Target, a DUF370 domain-containing protein from Selenomonas: MFLHLGRNISVRIADVVSIHDIRLFTAPGAPGCDLLQRQRAAGSVIDAAREKQPKSLIITEKNIYLSAISPMTLMRRARQTYGTTD

Starting antibody Fv, with heavy (HC) and light (LC) chains each numbered sequentially: VH: QVQLQQSGPRLVRPSQTLSLTCAISGDSVDNDDMIWSWIRQSPSRGLEWLGRTYYVSSWRNDYAVSVKSRITVNPDTSRNQFTLQLNSVTPEDTALYYCARELFDVLLASWYFDYWGQGTLVTVSS VL: QSALTQPASVSGSPGQSITISCTGTSSDVGYLNYVSWYQQHPDKAPKVLLYEVNERPSGVSSRFSGSKSGNTASLTISGLQAEDQADYHCSSYDSSHLWVFGGGTKLTVL

Here is the predicted structure of the unmutated complex.
């Protein structure tokens, strides 16, 4: 089961740790701002938004992803796929 | 093109309040992608960042520790400007004051001041 | 919070390369890559030369380059020209996301 993040980039839903609004990481003083900078320096940030304005930050066990798809939409799609029992 | 135009008195007495205004053209003070800062310059201390105002869900301020007890920076959306108030000034507050637009863009790794006002030399003297 | 340390002045002849240092602490220059450099000609506002240690905004000459090691950042100006005579300021965001500036360096082109 995969979650599409944009620009032909998808991740396994099982590998997703969390999905966040990007604005929690972009304001001065935000706790996650420096995390993104450390991960970028380590080469662990994958940009699925490119020229579009990113709206979501997705944490997986290996990488952080930036997506132009809203966090509400990504969470809804992940729950629909994951919540399907049958 | 973005331009920052400063105004305000150039002479202030000790213990009074220094008040400066920065009018913005080519951008909006409520642009939530931008931060609006005040910076001053003196021969003895060089450039010194004082504080800023910006909008993230609400209006916010950050101030330099050295002036935090005396400073206020306010946006004015109706006039598209922002102001500096510095209370209880002393001659050590004599400086050339600049307003500046600040980029804080974690996604583009861009942190700097791209547009500056013309500067206002404020003298604090008896 | 302490100012970043820069030499008060440096000089060089046209065509030479010079380097201006900017020393801070592990909480600012040494924290992440938040270092920027500004050029200021007399009676003018500062103008950004470099950000993110070594990134140049559009329109800034490739003669300006930057580097960082530990708590010290450096601005290098190669091929000095008369118009490079100016004041140069470093700055850094600190770990509390407050700005700190250096004291400034006056460059004289001989």
């Amino acid at each position: 089961m995969f979650l599409h993040l944009g620009r032909n980039i998808s991740v396994r839903i099982a590998d997703v740790v969390s999905i966040h609004d990007i604005r929690l990481f972009t304001a001065p003083g935000a706790p996650g701002c420096d995390l993104l900078q450390r991960q970028r320096a380590a080469g662990s940030v994958i940009d699925a938004a490119r020229e579009k304005q990113p709206k979501s930050l997705i944490i997986t066990e290996k990488n952080i992803y930036l997506s132009a798809i809203s966090p509400m939409t990504l969470m809804r799609r992940a729950r629909q796929t994951y919540g399907t029992t049958d | 093109q973005v331009q920052l135009q400063q105004s305000g008195p150039r002479l202030v007495r000790p213990s009074q309040t220094l008040s400066l205004t920065c009018a913005i053209s080519g951008d909006s003070v409520d642009n939530d992608d931008m931060i609006w800062s005040w910076i001053r310059q003196s021969p003895s201390r060089g450039l010194e960042w004082l504080g800023r105002t910006y909008y993230v869900s609400s209006w916010r301020n950050d101030y330099a520790v050295s002036v935090k007890s005396r400073i206020t920076v306010n946006p004015d959306t109706s006039r598209n400007q922002f102001t500096l108030q510095l209370n209880s000034v002393t001659p050590e507050d004599t400086a050339l004051y600049y307003c500046a637009r600040e980029l804080f863009d974690v996604l583009l790794a861009s942190w700097y001041f791209d547009y500056w006002g013309q500067g206002t030399l404020v003298t604090v003297s008896s | 919070q302490s100012a970043l340390t820069q030499p008060a002045s440096v000089s060089g002849s046209p065509g030479q390369s010079i380097t201006i240092s900017c020393t801070g602490t592990s909480s600012d220059v040494g924290y992440l890559n938040y270092v920027s450099w500004y050029q200021q000609h007399p009676d003018k506002a500062p103008k950004v030369l470099l950000y993110e240690v070594n990134e140049r905004p559009s329109g800034v000459s490739s003669r300006f380059s930057g580097s960082k090691s530990g708590n010290t950042a450096s601005l290098t100006i190669s091929g000095l020209q008369a118009e490079d005579q100016a004041d140069y300021h470093c700055s850094s965001y600190d770990s509390s996301h407050l700005w700190v500036f250096g004291g400034g360096t006056k460059l004289t082109v001989l």

All structures and binding outcomes here are computed predictions, not measurements.

## LC Tyr34 to methionine

Problem: What's the predicted binding outcome of methionine in place of LC Tyr34?

Solution: A reduction. The tyrosine hydrogen-bonds to target Asp34 and rests against target Gln37. Methionine has neither ring nor hydroxyl, and the candidate cannot be placed reliably on the target. The start remains the running best.

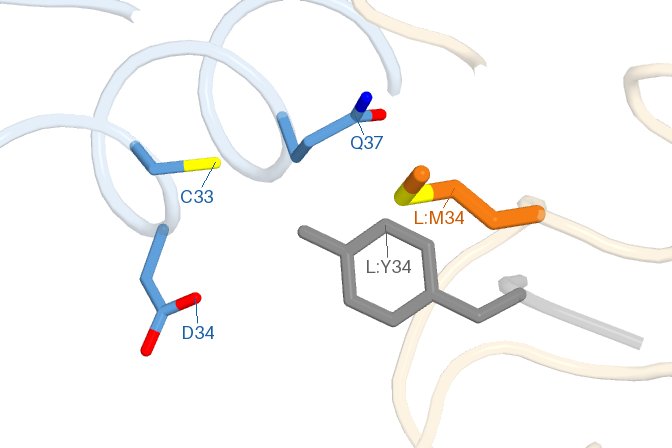
Methionine (orange) in place of LC Tyr34 (gray), with target Cys33, Asp34 and Gln37 (blue). Here and below, any dashes link polar atoms that lie close in one sampled model; the text follows the consensus of the predictions, so the two can differ.

## LC Tyr34 to histidine

Problem: Does histidine in place of LC Tyr34 improve, impair or maintain predicted binding?

Solution: It likely impairs it. No dependable binding arrangement emerges. Histidine can form hydrogen bonds, but may be too small to span target Asp34 and Gln37 as tyrosine does.

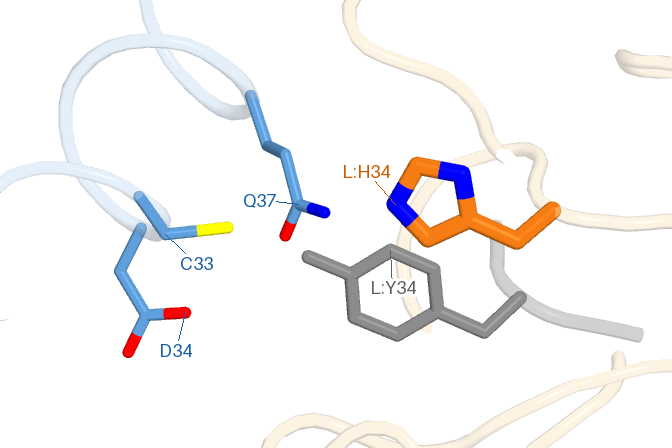
Histidine in place of LC Tyr34, with target Cys33, Asp34 and Gln37.

## HC Ala109 to asparagine

Problem: How does asparagine in place of HC Ala109 change modelled affinity?

Solution: It probably leaves it unchanged. Alanine only grazes target Gln37, while asparagine hydrogen-bonds to target Gln37 and Arg40. However, HC Leu107 loses contact with target Ile22, which may offset the gain. Alanine stays.

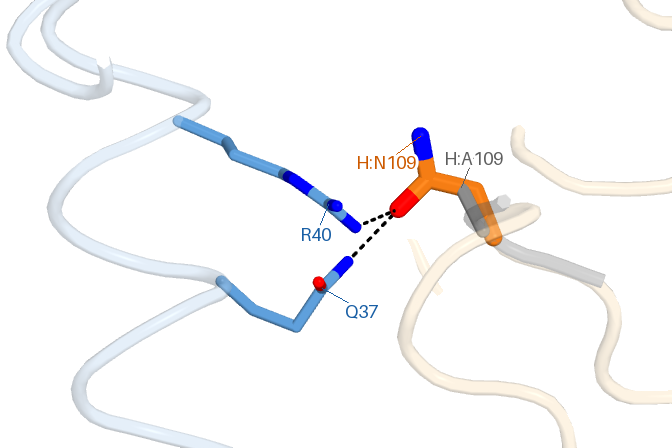
Asparagine in place of HC Ala109, with target Gln37 and Arg40.

## HC Tyr54 to phenylalanine

Problem: Does the candidate with phenylalanine in place of HC Tyr54 retain less predicted affinity than the running best?

Solution: No, it retains about the same. Either ring lies against target Pro28, suggesting that the hydroxyl adds little. The mutation is not carried forward.

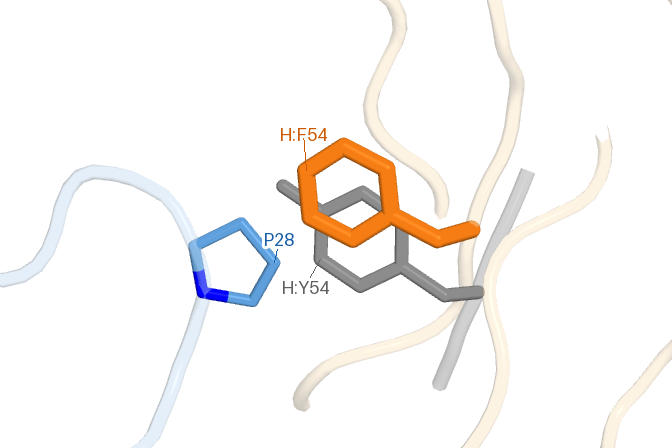
Phenylalanine in place of HC Tyr54, with target Pro28.

## LC Tyr34 to lysine

Problem: What's the computed binding outcome of lysine in place of LC Tyr34?

Solution: A reduction. Lysine could in principle pair with target Asp34, yet the modelled complex is uncertain. A flexible, charged chain seems a poor substitute for a ring against target Gln37.

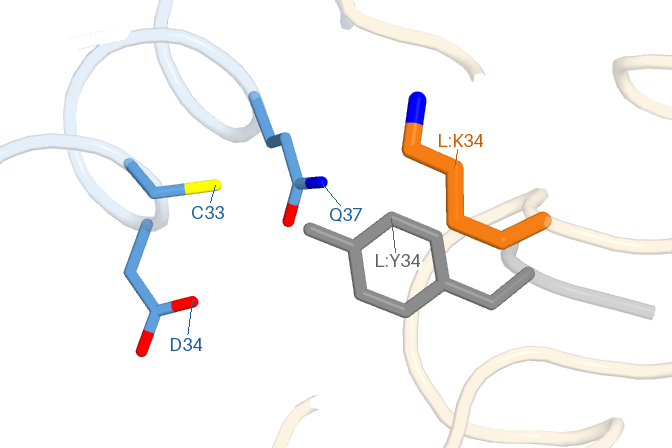
Lysine in place of LC Tyr34, with target Cys33, Asp34 and Gln37.

## HC Tyr54 to threonine

Problem: Is threonine in place of HC Tyr54 expected to improve, impair or maintain binding?

Solution: It likely impairs it. The ring covering target Pro28 gives way to a short side chain branched near the backbone. That shape may fit poorly, but without a trustworthy structure the cause is unclear.

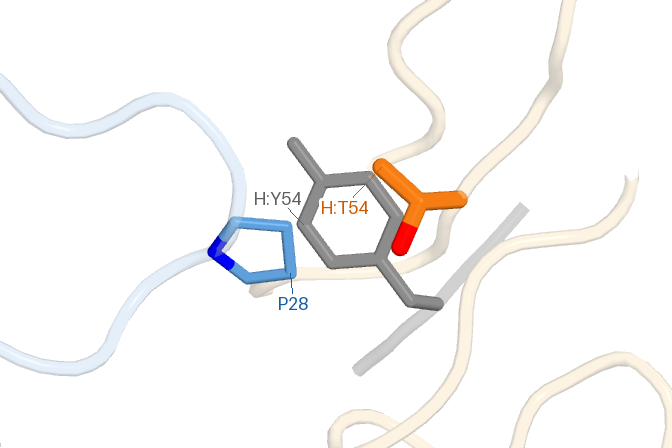
Threonine in place of HC Tyr54, with target Pro28.

## LC Tyr34 to tryptophan

Problem: How does tryptophan in place of LC Tyr34 change predicted affinity?

Solution: It probably raises it, and this candidate becomes the running best. Tryptophan gives up the hydrogen bond to target Asp34 but lies across target Cys33, Asp34 and Gln37. Since methionine, histidine and lysine all fare worse, a broad aromatic face appears to matter most.

The binder also shifts, which may contribute. HC Asp32 gains a salt bridge to target Arg23, HC Phe104 moves from target Ala27 and Pro28 to Leu36, and HC Val106 trades target Cys33 for Ile22.

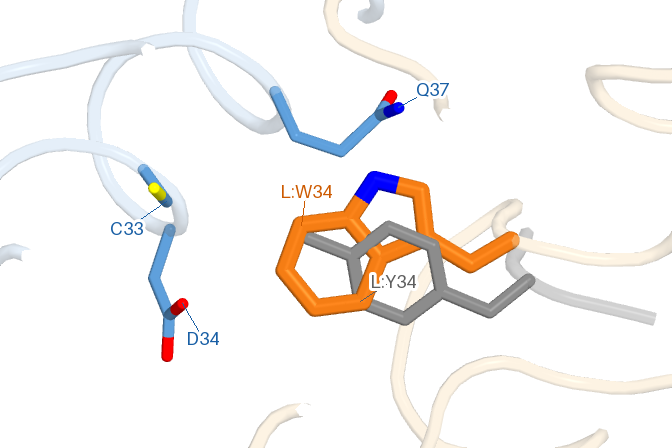
Tryptophan in place of LC Tyr34, with target Cys33, Asp34 and Gln37.

## LC Leu32 to tyrosine

Problem: Does the candidate with tyrosine in place of LC Leu32 retain less modelled affinity than the running best?

Solution: Yes, far less. Leucine fits against target Asp34, Gln37 and Arg38. With tyrosine the binder finds no convincing position, perhaps because the longer, rigid side chain crowds this helical stretch.

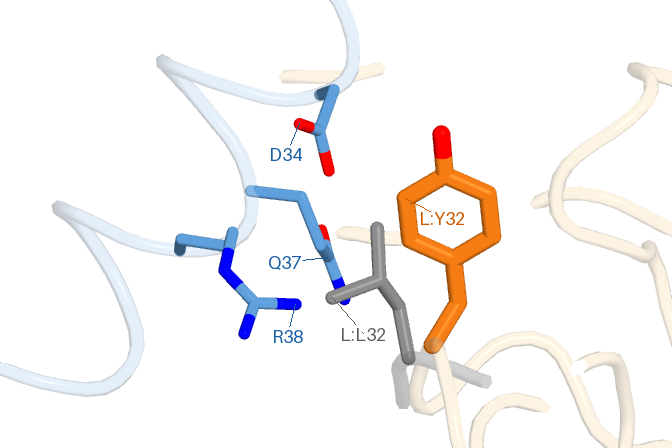
Tyrosine in place of LC Leu32, with target Asp34, Gln37 and Arg38.

## HC Asp32 to glutamate

Problem: What's the predicted binding outcome of glutamate in place of HC Asp32?

Solution: No meaningful shift. The charge is preserved, but the salt bridge to target Arg23 fades to a glancing contact, suggesting that this pairing contributes little. Aspartate stays.

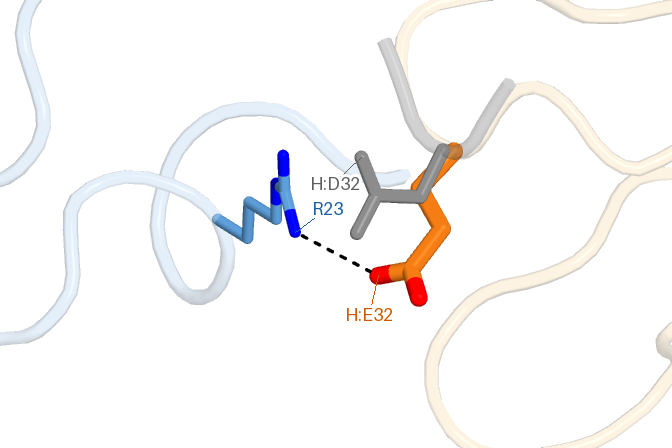
Glutamate in place of HC Asp32, with target Arg23.

## HC Tyr54 to asparagine

Problem: Does asparagine in place of HC Tyr54 improve, impair or maintain computed binding?

Solution: It likely maintains it, and tyrosine stays. Asparagine only brushes target Ala27 and Pro28, so a ring on that proline seems dispensable here. The contacts do not explain why threonine fares worse, though that candidate also lacks LC Trp34.

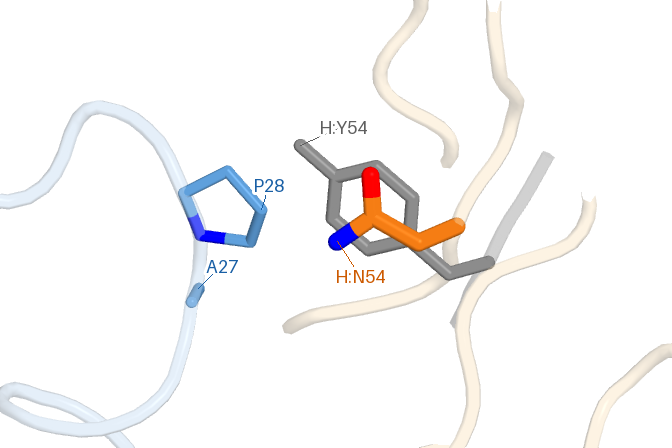
Asparagine in place of HC Tyr54, with target Ala27 and Pro28.

## HC Arg52 to lysine

Problem: How does lysine in place of HC Arg52 change expected affinity?

Solution: It probably lowers it. Arginine presses against target Pro28, which lysine hardly reaches. HC contacts with target Leu36 and Leu66 also go, as does the backbone hydrogen bond from HC Ala109 to target Gln37. Arginine's length and flat tip may matter more than its charge.

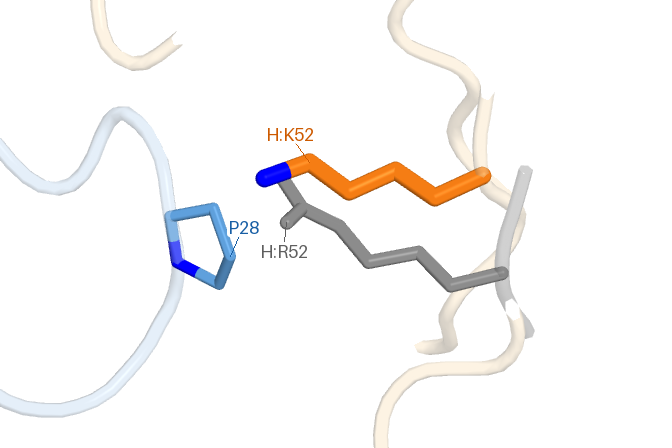
Lysine in place of HC Arg52, with target Pro28.

## LC Leu32 to glycine

Problem: Does the candidate with glycine in place of LC Leu32 retain less predicted affinity than the running best?

Solution: Yes, much less. Glycine loses target Asp34 and Arg38 and scarcely meets Gln37. LC Asn33 gains a backbone hydrogen bond to that glutamine, but packing elsewhere on target Cys33, Leu36 and Leu66 thins. Together with the tyrosine result, this suggests a site sized for a medium hydrophobic side chain.

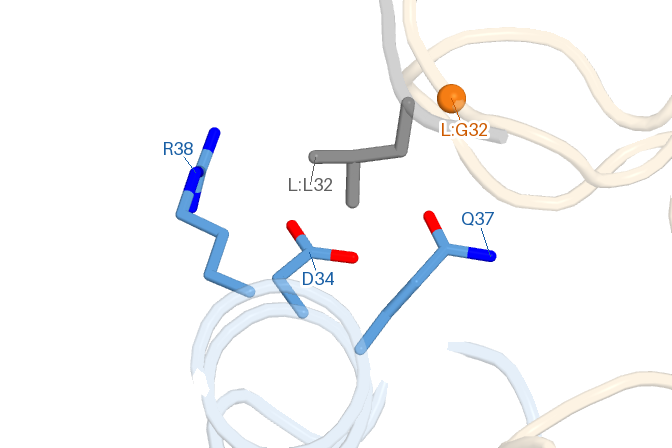
Glycine in place of LC Leu32, with target Asp34, Gln37 and Arg38.

## LC Tyr93 to isoleucine

Problem: What's the modelled binding outcome of isoleucine in place of LC Tyr93?

Solution: A reduction. Tyrosine only skims target Pro28 and isoleucine makes no lasting contact, so the effect may be indirect. HC Phe104 slips from target Leu36 to Ala27, Pro28 and Cys33, HC Val106 leaves target Ile22, and the salt bridge to target Arg23 breaks. The ring may help position neighboring loops.

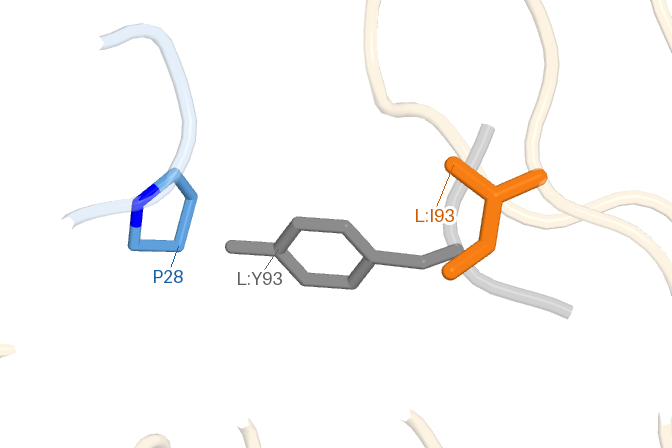
Isoleucine in place of LC Tyr93, with target Pro28.

## HC Val106 to isoleucine

Problem: Is isoleucine in place of HC Val106 predicted to improve, impair or maintain binding?

Solution: It likely maintains it. Isoleucine keeps valine's contacts with target Ile22 and Pro54, though not Leu66. This hydrophobic patch seems to accept the extra carbon without benefit, and valine stays.

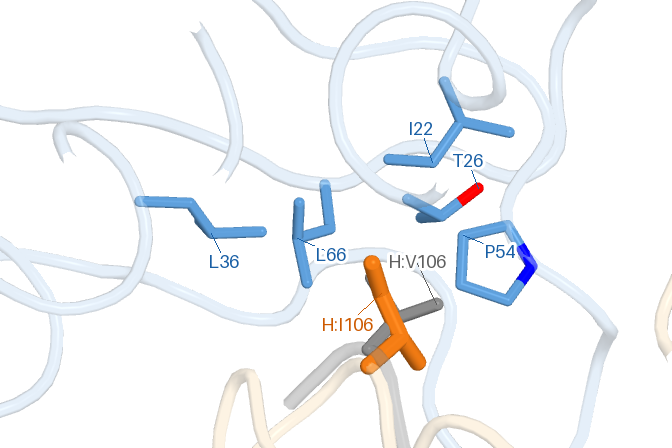
Isoleucine in place of HC Val106, with target Ile22, Thr26, Leu36, Pro54 and Leu66.

## LC Tyr31 to isoleucine

Problem: How does isoleucine in place of LC Tyr31 change computed affinity?

Solution: It probably lowers it sharply. Tyrosine both leans on target Asp34 and hydrogen-bonds to it. Isoleucine yields no reliable complex, plausibly because its shorter, nonpolar side chain cannot partner the carboxylate.

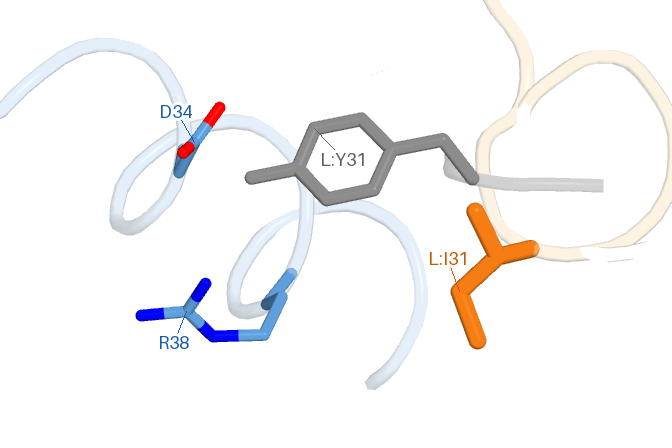
Isoleucine in place of LC Tyr31, with target Asp34 and Arg38.

## HC Leu108 to alanine

Problem: Does the candidate with alanine in place of HC Leu108 retain less predicted affinity than the running best?

Solution: No, it holds more and becomes the running best. The hydrogen bond to target Gln37 uses the backbone and survives. LC Glu52 gains packing and a salt bridge with target Arg40, and LC His97 reaches target Pro28. Trimming the leucine may give the charged pair room to meet.

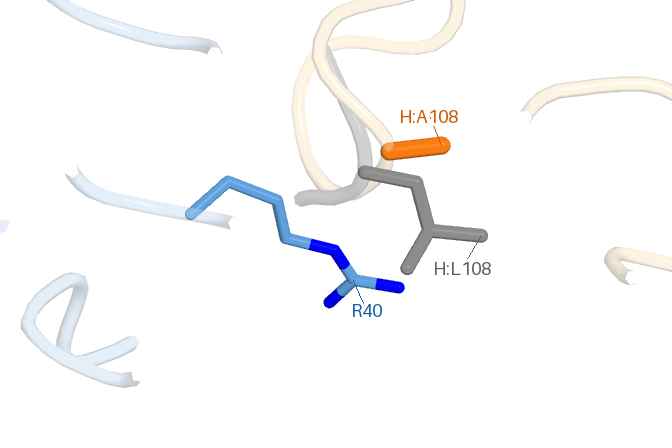
Alanine in place of HC Leu108, with target Arg40.

## HC Ile35 to tyrosine

Problem: What's the expected binding outcome of tyrosine in place of HC Ile35?

Solution: A reduction, so isoleucine stays. Tyrosine keeps the contact with target Pro28 and adds a hydrogen bond to the backbone of target Thr26. However, LC Leu32 loses target Arg38 and LC His97 loses target Pro28, suggesting that the added bulk disturbs the LC's fit.

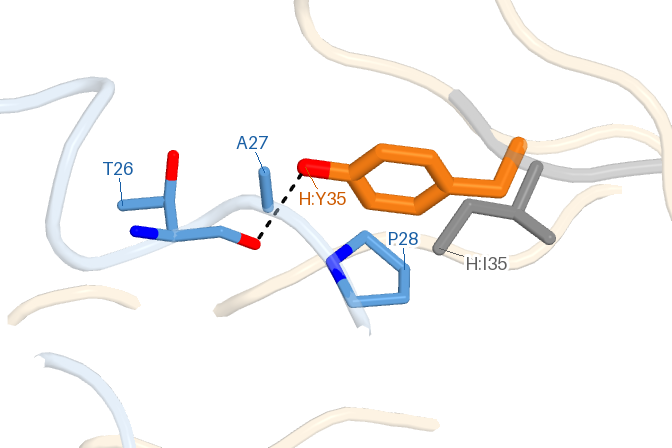
Tyrosine in place of HC Ile35, with target Thr26, Ala27 and Pro28.

## What the predictions favor

The best design overall carries tryptophan in place of LC Tyr34 and alanine in place of HC Leu108, and its predicted binding is far better than the start's.

Final sequence: VH: QVQLQQSGPRLVRPSQTLSLTCAISGDSVDNDDMIWSWIRQSPSRGLEWLGRTYYVSSWRNDYAVSVKSRITVNPDTSRNQFTLQLNSVTPEDTALYYCARELFDVLAASWYFDYWGQGTLVTVSS VL: QSALTQPASVSGSPGQSITISCTGTSSDVGYLNWVSWYQQHPDKAPKVLLYEVNERPSGVSSRFSGSKSGNTASLTISGLQAEDQADYHCSSYDSSHLWVFGGGTKLTVL

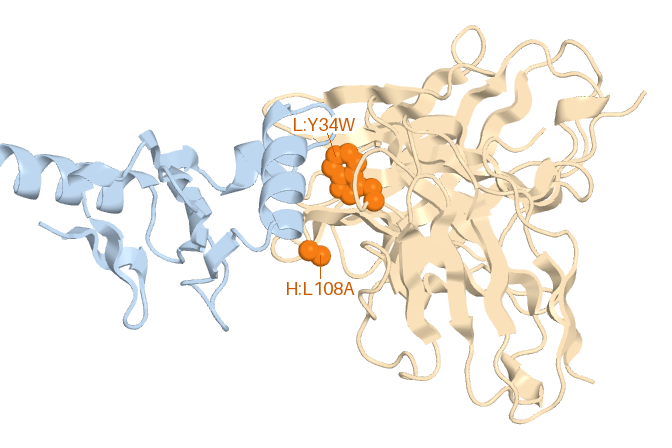
The final complex, with the target pale blue, the binder pale orange, and LC Trp34 and HC Ala108 as orange spheres.

Along the target helix bearing Cys33, Asp34, Gln37 and Arg38, the predictions favor a broad aromatic at LC 34 and a medium hydrophobic side chain at LC 32. LC Tyr31 and LC His97 supply hydrogen bonds to target Asp34.

Near target Gln37 and Arg40, they favor a small side chain at HC 108. The backbone of HC 107 to 109 provides hydrogen bonds there, while acidic LC Glu52 and LC Glu55 pair with the arginine. HC Phe104 covers target Thr26 and Leu36, and either valine or isoleucine at HC 106 suits target Ile22 and Pro54.

Around target Pro28, they favor keeping HC Ile35, HC Arg52 and LC Tyr93, while HC 54 tolerates tyrosine, phenylalanine or asparagine.

The mutations most to avoid are glycine or tyrosine at LC 32 and isoleucine at LC 31. The predictions also disfavor methionine, histidine or lysine at LC 34, isoleucine at LC 93, tyrosine at HC 35, lysine at HC 52 and threonine at HC 54. An added hydrogen bond brings no predicted gain in the candidates where packing is lost elsewhere.